# Reading a nanobody interface on a Rotaria kinesin light chain

The starting design was a 122-residue nanobody modelled against a kinesin light chain from Rotaria, possibly just one domain of it. All structures and binding outcomes here were computed, and none was measured.

Target: MEINPLISSASFAPVNDSDQQPKDLTDHMRNETSETTGWHRLAFEMTSDNDWNERTHLHHQLGHIHDEKGDLETALFHYEEAFSIQLENVPRDDPSLSLTYTDIGSVFMSQYDFDEALEHFLHALSITLQNSNPDLLEIATTRSYMSGIFYEFKAFKNSLTSHQEALNTRQKLLPPVPPLLATTYNSISLVHEATNDHLKAFYFYEKTLNIEEKSLPSNHPTLDVVYHNMSEVLERLNRYQEAVKYQTHAVNIGRMAYEPDH

Starting nanobody: QVQLVESGGGVVQAGGSLRLSCAASGSPFIIIEAAWYRQAPGNVRRLVAAIDSSNGYTNYEDSVRGRFTISRDNAENTVSLQMNSLKPEDTAIYYCNVLSFDLETFKFDNSWGQGTQVTVSS

Backbone model:
């Protein structure tokens, strides 16, 4: 099963450029491996219990590095080491644990272990929601991850509910963060497409586009994707004239990127 | 809503063993964390043991470490407390506590059992 664009857009990892040459990727991975070896040595050579906070931080960093490299087993090992150190030194409901739960959950999500991922995200959410001053960005991000997992389970009602909660939370952010709203609207559109509710899918694509047209350059690839998706939904609605209009926008964006003069 | 049913309490001689059980049921839910608390006469309710459903990590009160074992049966939605080498000081009402997420309301639920008496005689 191909990774749903909803999950990709909700993840913190950017979409890899598939036209990257192998030589460039190899050099990048080699540099990360060298730095990773240095971080491994530092994290395991620290022996003082008074340094538990620094050991936790180093393990988190090593986890992030290996996660970005796709070395998910090593990433999980380091996140679990950080978690073990934290449990010895902070209460079970400490806000710092929510970040570690989320890191572990994201690794399980990348491994397609959605049951484990969901349990970790729920733990993170339970901690954050009990905070008297909760981090709204963290809450919305966690609910967005949960929405993607429900989508993979084909639990589309639960996916929509979780996206709506993420949307409600993101609408409360001050200052506003329009890209997160656009991402949420786009994700809701994808769920409606999966349930063949093309009218609602188009409605939320329109909300996505309204934000992205104002915040992105006119030749940005993200706009091309939205126009294509809207065109496809309009074809399903038998609104062919409108579908052609949006497909023409996508072609014009590509042409302007090559020949902006004239 | 999650409902908890505790069992396994009773009277036992010092040095003996008991196994407490807590079965969770209700609307579709996911268990996040489960715990056993106890309350001795005249005292506040205190944590005895907890288990994190996501990774299986356990936490024990110092006085029970090595004697008590908390465990979870995923298939039965059951949390158990194996209590070995019981002492008179372990006499208390034992309560099951479960933190869960309700898949229909999208809210967390912190549920408590009714309590089960454990009495350890000298």
């Amino acid at each position: 099963m191909e990774i749903n664009p909803l999950i990709s857009s909700a993840s913190f990892a950017p979409v890899n450029d598939s036209d990257q040459q192998p030589k460039d990727l190899t050099d990048h991975m080699r540099n990360e491996t060298s730095e990773t070896t240095g971080w491994h040595r530092l994290a395991f050579e620290m022996t003082s219990d008074n340094d538990w906070n620094e050991r936790t931080h180093l393990h988190h960093q090593l986890g992030h590095i290996h996660d970005e490299k796709g070395d998910l087993e090593t990433a999980l090992f380091h996140y679990e080491e950080a978690f073990s150190i934290q449990l010895e030194n902070v209460p079970r409901d400490d806000p710092s644990l929510s970040l570690t739960y989320t890191d572990i959950g994201s690794v399980f999500m990348s491994q397609y272990d959605f049951d484990e991922a969901l349990e970790h995200f729920l733990h993170a959410l339970s901690i954050t929601l009990q905070n008297s001053n909760p981090d709204l960005l963290e809450i919305a991000t966690t609910r967005s991850y949960m929405s993607g997992i429900f989508y993979e389970f084909k639990a589309f009602k639960n996916s929509l509910t979780s996206h709506q909660e993420a949307l409600n939370t993101r609408q409360k952010l001050l200052p506003p963060v329009p890209p997160l709203l656009a991402t949420t609207y786009n994700s809701i559109s994808l769920v409606h497409e999966a349930t063949n509710d093309h009218l609602k899918a188009f409605y939320f694509y329109e909300k996505t586009l309204n934000i992205e047209e104002k915040s992105l350059p006119s030749n940005h690839p993200t706009l091309d994707v939205v126009y294509h998706n809207m065109s496809e939904v309009l074809e399903r609605l038998n609104r062919y004239q409108e579908a052609v209009k949006y497909q023409t926008h996508a072609v014009n964006i590509g042409r302007m990127a090559y020949e902006p003069d004239h | 809503q999650v409902q908890l049913v505790e069992s396994g309490g009773g009277v036992v001689q010092a040095g003996g063993s008991l196994r407490l059980s807590c079965a969770a049921s209700g609307s579709p839910f996911i268990i996040i964390e489960a715990a056993w608390y106890r309350q001795a006469p005249g005292n506040v309710r205190r944590l005895v043991a907890a288990i994190d459903s996501s990774n299986g990590y356990t936490n024990y009160e110092d006085s029970v470490r090595g004697r008590f074992t908390i465990s979870r049966d995923n298939a039965e939605n059951t949390v158990s407390l194996q209590m070995n080498s019981l002492k008179p000081e372990d006499t208390a009402i034992y309560y099951c506590n479960v933190l869960s997420f309700d898949l229909e309301t999208f809210k967390f639920d912190n549920s408590w059992g009714q309590g089960t008496q454990v009495t350890v005689s000298s």

Numbering is sequential along each chain, rather than by an antibody scheme.

The nanobody sat on a mostly helical surface. In CDR1, I30 and I32 covered target L118, L122 and H123, while E33 formed a salt bridge with target R92. CDR2 lay across target F83, L87, Y101 and H120. CDR3 laid F101, L103, F106 and F108 along a largely nonpolar stretch including target L122, L129 and F150.

Each design below was compared with the parent sequence, meaning the best one up to that point. Substitutions always refer to the nanobody.

## F101G and F108I

In CDR3, F101 rested on target L122, and F108 covered target L122, L125, S126 and L129. Replacing both was predicted to diminish binding sharply, leaving no reliable pose. Removing these rings probably stripped the leucine patch of its cover, though their separate contributions were unresolved.

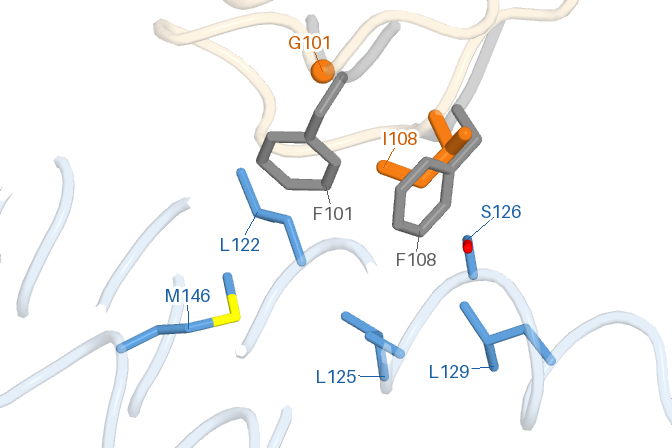
F101G and F108I overlaid on the parent pose near target L122, L125 and L129, with old side chains gray, new ones orange and target residues blue. Only one of the repeated predictions is pictured each time, with dashes for its possible hydrogen bonds; the description keeps to bonds found in a majority of the models.

## N55G and Y57S

Both CDR2 residues touched target F83, and Y57 also reached target S84 and L87. The model predicted that the pair would greatly diminish binding, and it could not place the nanobody confidently. Shrinking both side chains may have cost packing, or the added glycine may have loosened the loop.

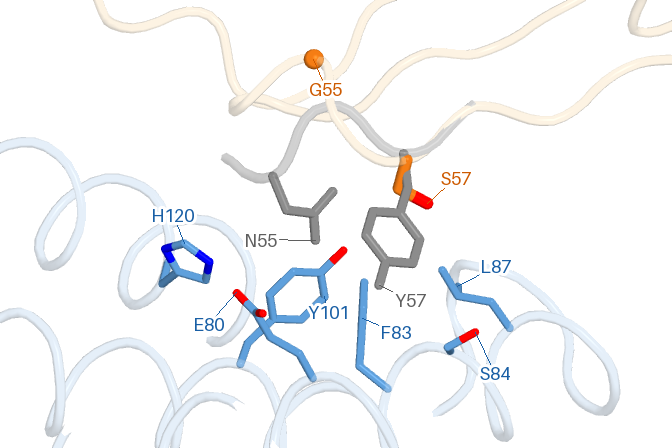
N55G and Y57S overlaid on the parent pose near target F83, S84 and L87.

## G56R

G56, in CDR2, had no consistent target contact. Arginine here was predicted to boost binding, and this design became the parent sequence.

In a shifted pose, R56 formed salt bridges with target E80 and E116 and leaned on the target's F108. A long, positively charged side chain suits those acidic neighbours. The gain apparently outweighed losing nanobody D52's hydrogen bond to target H123 and some packing by nanobody S54 and N55.

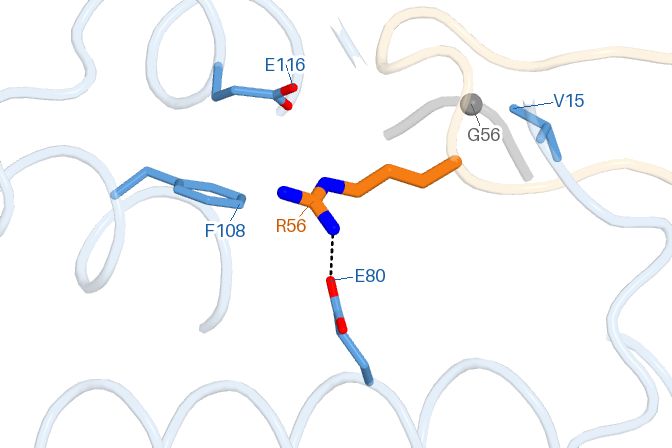
G56R near target E80, F108 and E116, with the old nanobody overlaid on the new pose.

## N59D and F108L

N59, in CDR2, only grazed target R92, while F108 lay across the leucine patch. Together, the substitutions were predicted to diminish binding.

The pose shifted, with D59 against target R92 and nanobody F101 reaching target M146. L108 touched target S126, L129 and Q130 but let go of L122 and L125. That lost nonpolar packing was a plausible cause, although N59D may have contributed.

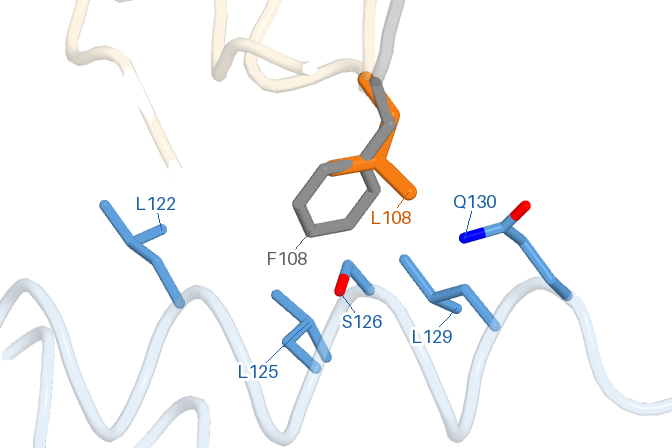
F108L beside target L122, L125, S126, L129 and Q130.

## L99Y

L99, near the start of CDR3, barely reached target S126. Tyrosine was predicted to diminish binding severely, and no dependable pose emerged. So faint a contact does not explain the loss, but a bulky ring might have crowded the interface or disturbed the loop.

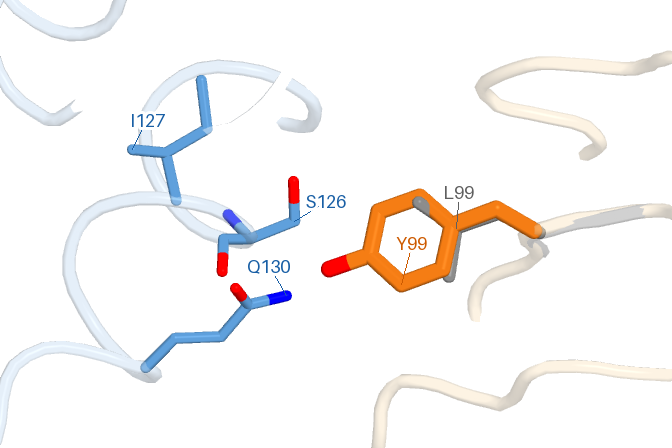
L99Y overlaid on the parent pose near target S126, I127 and Q130.

## F108Y

This substitution added just a hydroxyl to the CDR3 ring covering target L122, L125, S126 and L129. The prediction was for greatly diminished binding, without a trustworthy pose. Since nothing else changed, the site probably lacked either room or a hydrogen-bond partner for the hydroxyl. Being aromatic was not enough.

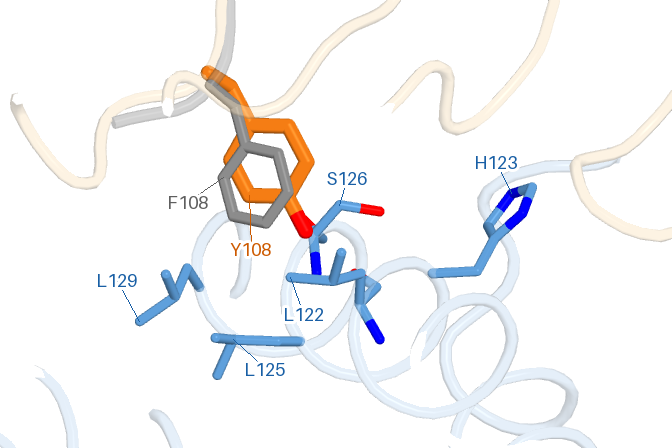
F108Y overlaid on the parent pose near target L122, L125, S126 and L129.

## T58I and F108L

T58, in CDR2, made no steady contact, whereas F108 still spanned target L122 through L129. Binding was predicted to diminish with this pair.

I58 found no lasting partner, and L108 again traded target L122 and L125 for Q130. As the pose moved, nanobody F101 gained target M146 and nanobody E33 stopped packing against target R92. Seeing the same trade with a different companion substitution pointed toward F108L as the likely liability.

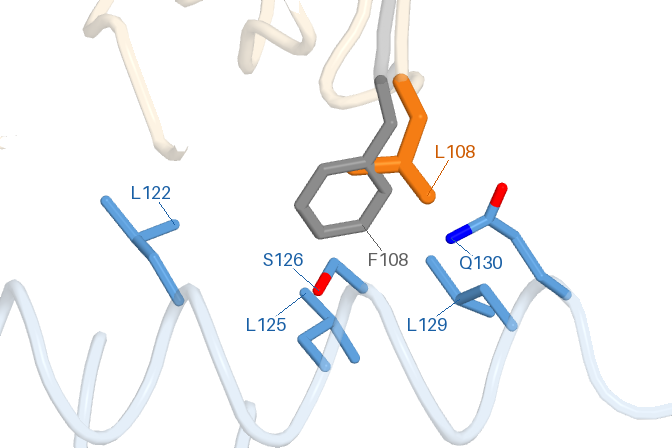
F108L with target L122, L125, L129 and Q130.

## Y57H and F106K

Y57 now hydrogen-bonded to target E80 and rested on target F83 and L87. In CDR3, F106 lay against target F150, N158, T161 and S162. The combination was predicted to diminish binding heavily and gave no confident placement. Lysine would be a poor substitute for a ring against target F150, though the histidine could not be cleared.

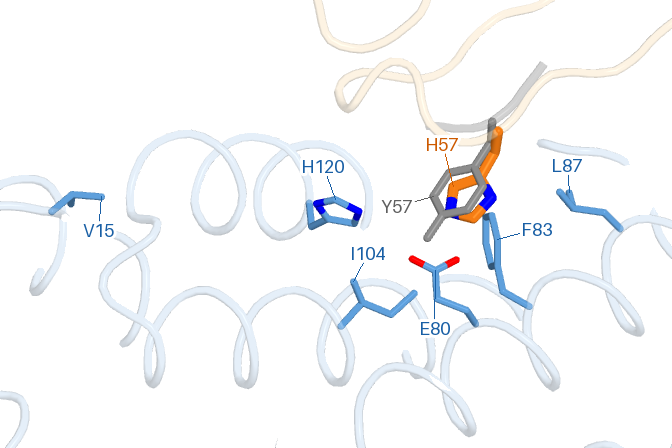
Y57H near target E80, F83 and L87.

## F101V and L103V

F101 touched target L122, and its CDR3 neighbour L103 touched target I3 and F150. A steep drop was predicted: the valines diminished modelled binding and left the pose unresolved. Valine is hydrophobic but short and branched near the backbone, so one or both may have failed to reach the target.

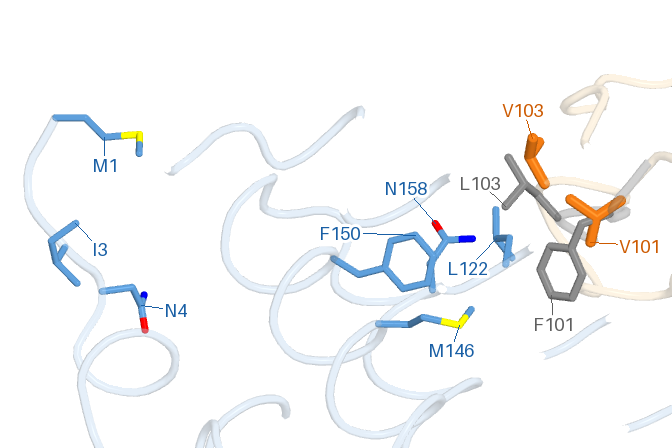
F101V and L103V near target I3, L122 and F150.

## R56V and L103Q

R56 paired with target E80 and E116 and touched the target's F108, while L103 contacted target I3 and F150. Changing both was predicted to diminish binding drastically, with no credible pose. Valine cannot form salt bridges, and glutamine brings a polar amide to a greasy contact. Either could have accounted for the loss.

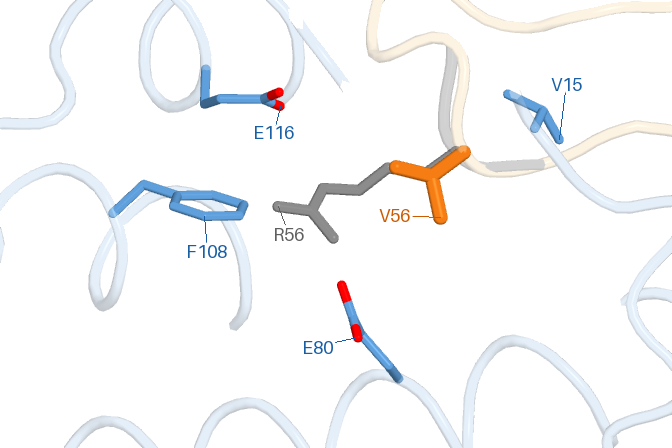
R56V overlaid on the parent pose near target E80, F108 and E116.

## D52G and K107E

D52, in CDR2, now only brushed target F83, Y101 and H123, and K107 in CDR3 had no steady partner. These substitutions were predicted to boost binding and were carried into the parent sequence.

Neither new residue held a target contact. The pose shifted, nanobody N74 gained a hydrogen bond to target E119, and nanobody E33 lost packing on target R92. Removing an underused aspartate near aromatic residues may have helped, but the contacts did not settle the cause.

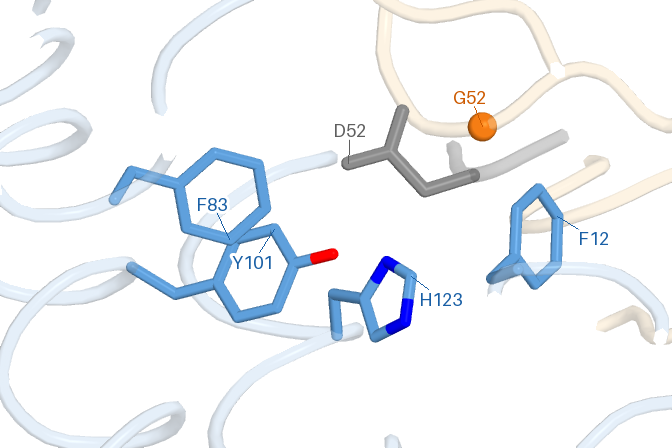
D52G near target F83, Y101 and H123.

## S54T and F108K

S54, in CDR2, hydrogen-bonded to target E116 and, through a backbone interaction, to target E119. F108 still covered the leucine patch. This design was predicted to diminish binding by a wide margin.

The nanobody docked differently, with T54 against target F114 and K108 forming salt bridges with target D115 and E119. The lysine likely favored acidic partners over leucines, and those new bridges evidently did not replace the original fit.

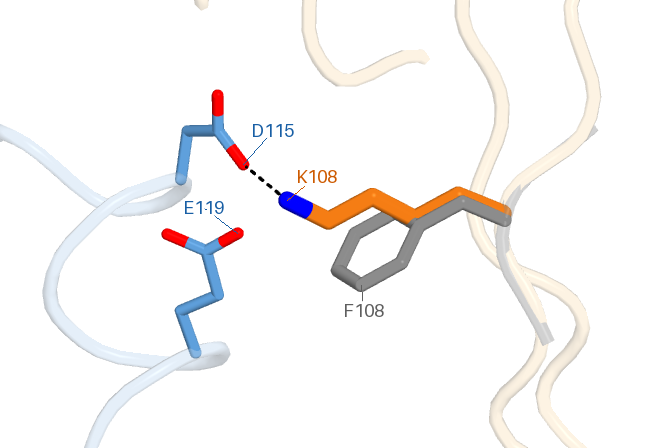
F108K near target D115 and E119, with the old nanobody overlaid on the new pose.

## L99M and F101Y

In CDR3, L99 lightly touched target I3, and F101 packed against target L122 and M146. The model predicted diminished binding for the pair.

M99 skimmed target S126, and Y101 kept target L122 but lost M146. Nanobody F106 also came away from target F150 and S162, suggesting that one or both substitutions unsettled packing further along the loop.

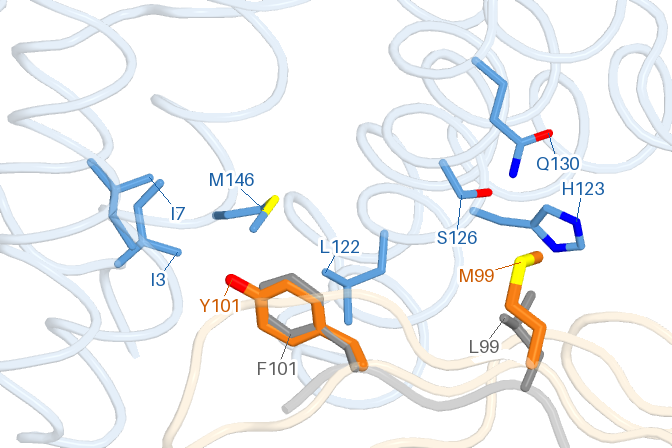
L99M and F101Y near target I3, L122, S126 and M146.

## A34S and Y57V

A34, in CDR1, had no regular target contact, and Y57 by now rested only on target L87. The two substitutions were predicted to boost binding, making this the new parent sequence.

S34 stayed clear of the target and V57 barely met target L87, but the pose shifted. Nanobody E33 and framework L47 packed against target R92, and framework Y37 hydrogen-bonded to it, while nanobody S54 and N74 lost their bonds to target E119. A smaller residue at 57 may have let the nanobody settle around R92, although neither substitution was tested alone.

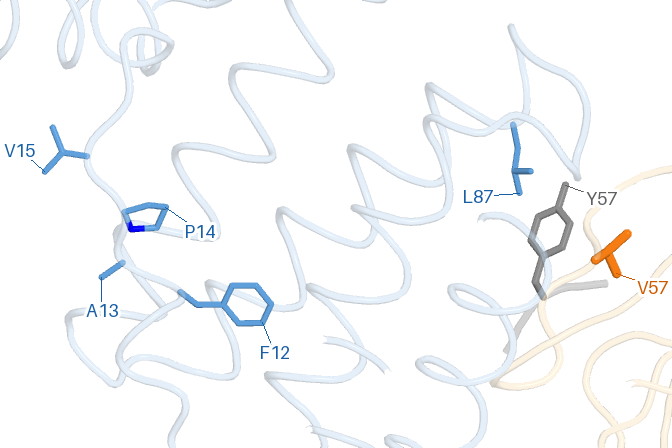
Y57V near target F12, V15 and L87.

## F106V

F106 remained against target F150, N158, T161 and S162. On its own, valine was predicted to diminish binding strongly, and no convincing pose survived. The broad ring probably bridged these residues in a way that a short hydrophobic side chain could not.

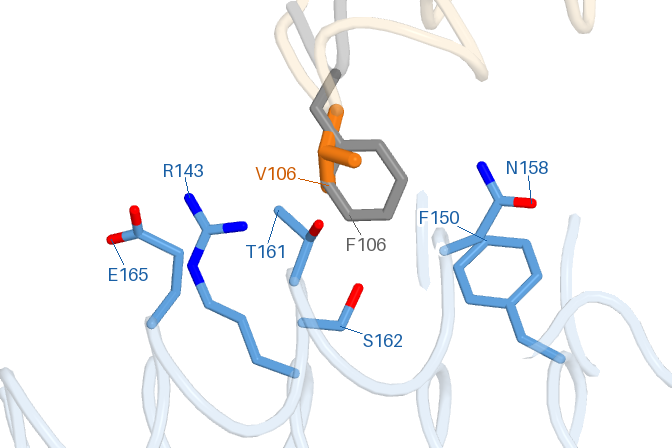
F106V near target F150, N158, T161 and S162.

## I32T and F101R

I32, in CDR1, touched target L122 and H123, and F101 also lay on L122. This more polar pair was predicted to diminish binding substantially.

In a different pose, T32 had no steady contact, while R101 formed a salt bridge with target E119 and still touched L122. The bridge apparently could not compensate for weaker hydrophobic cover around that leucine.

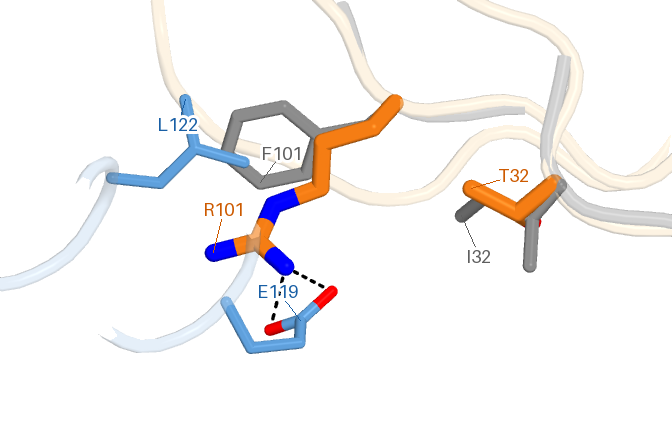
I32T and F101R near target E119 and L122, with the old nanobody overlaid on the new pose.

## What the predictions favor on this target

The best design carried A34S, D52G, G56R, Y57V and K107E. It had a confidently modelled interface and was predicted to bind far better than the start.

Final nanobody: QVQLVESGGGVVQAGGSLRLSCAASGSPFIIIESAWYRQAPGNVRRLVAAIGSSNRVTNYEDSVRGRFTISRDNAENTVSLQMNSLKPEDTAIYYCNVLSFDLETFEFDNSWGQGTQVTVSS

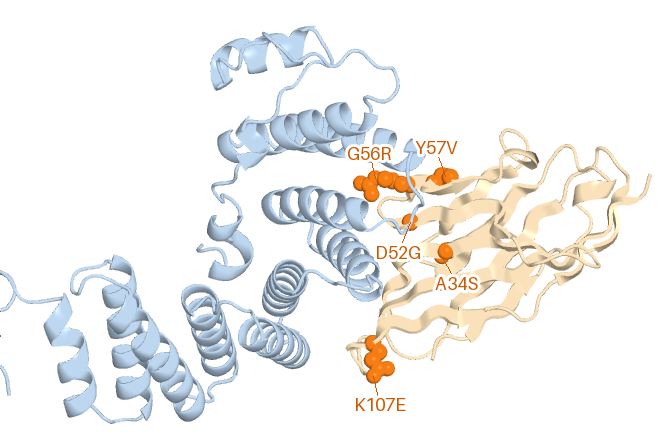
The final complex, with the target pale blue, the nanobody pale orange and side chains differing from the start as orange spheres.

The predictions favored hydrophobic cover around target L122, supplied by nanobody I30, I32, F101 and F108, and against target F150, supplied by nanobody L103 and F106. The evidence for phenylalanine was clearest at 106 and 108, where single substitutions were very costly. Positions 32, 101 and 103 were only changed in pairs.

On the polar side, they favored arginine at nanobody 56, which ended up paired with target E80 and lying against target F83 and H120. Nanobody S54 bonded to target E116, nanobody R72 paired with target E119, and nanobody E33, Y37 and L47 gathered around target R92. Smaller residues at 52 and 57 appeared in improved designs, without individual proof.

The changes to avoid were shrinking the CDR3 hydrophobes, making them polar or charged, and putting tyrosine at 99. New salt bridges accompanied a predicted gain when they came from a previously idle position, but not when they came at the expense of the nonpolar core.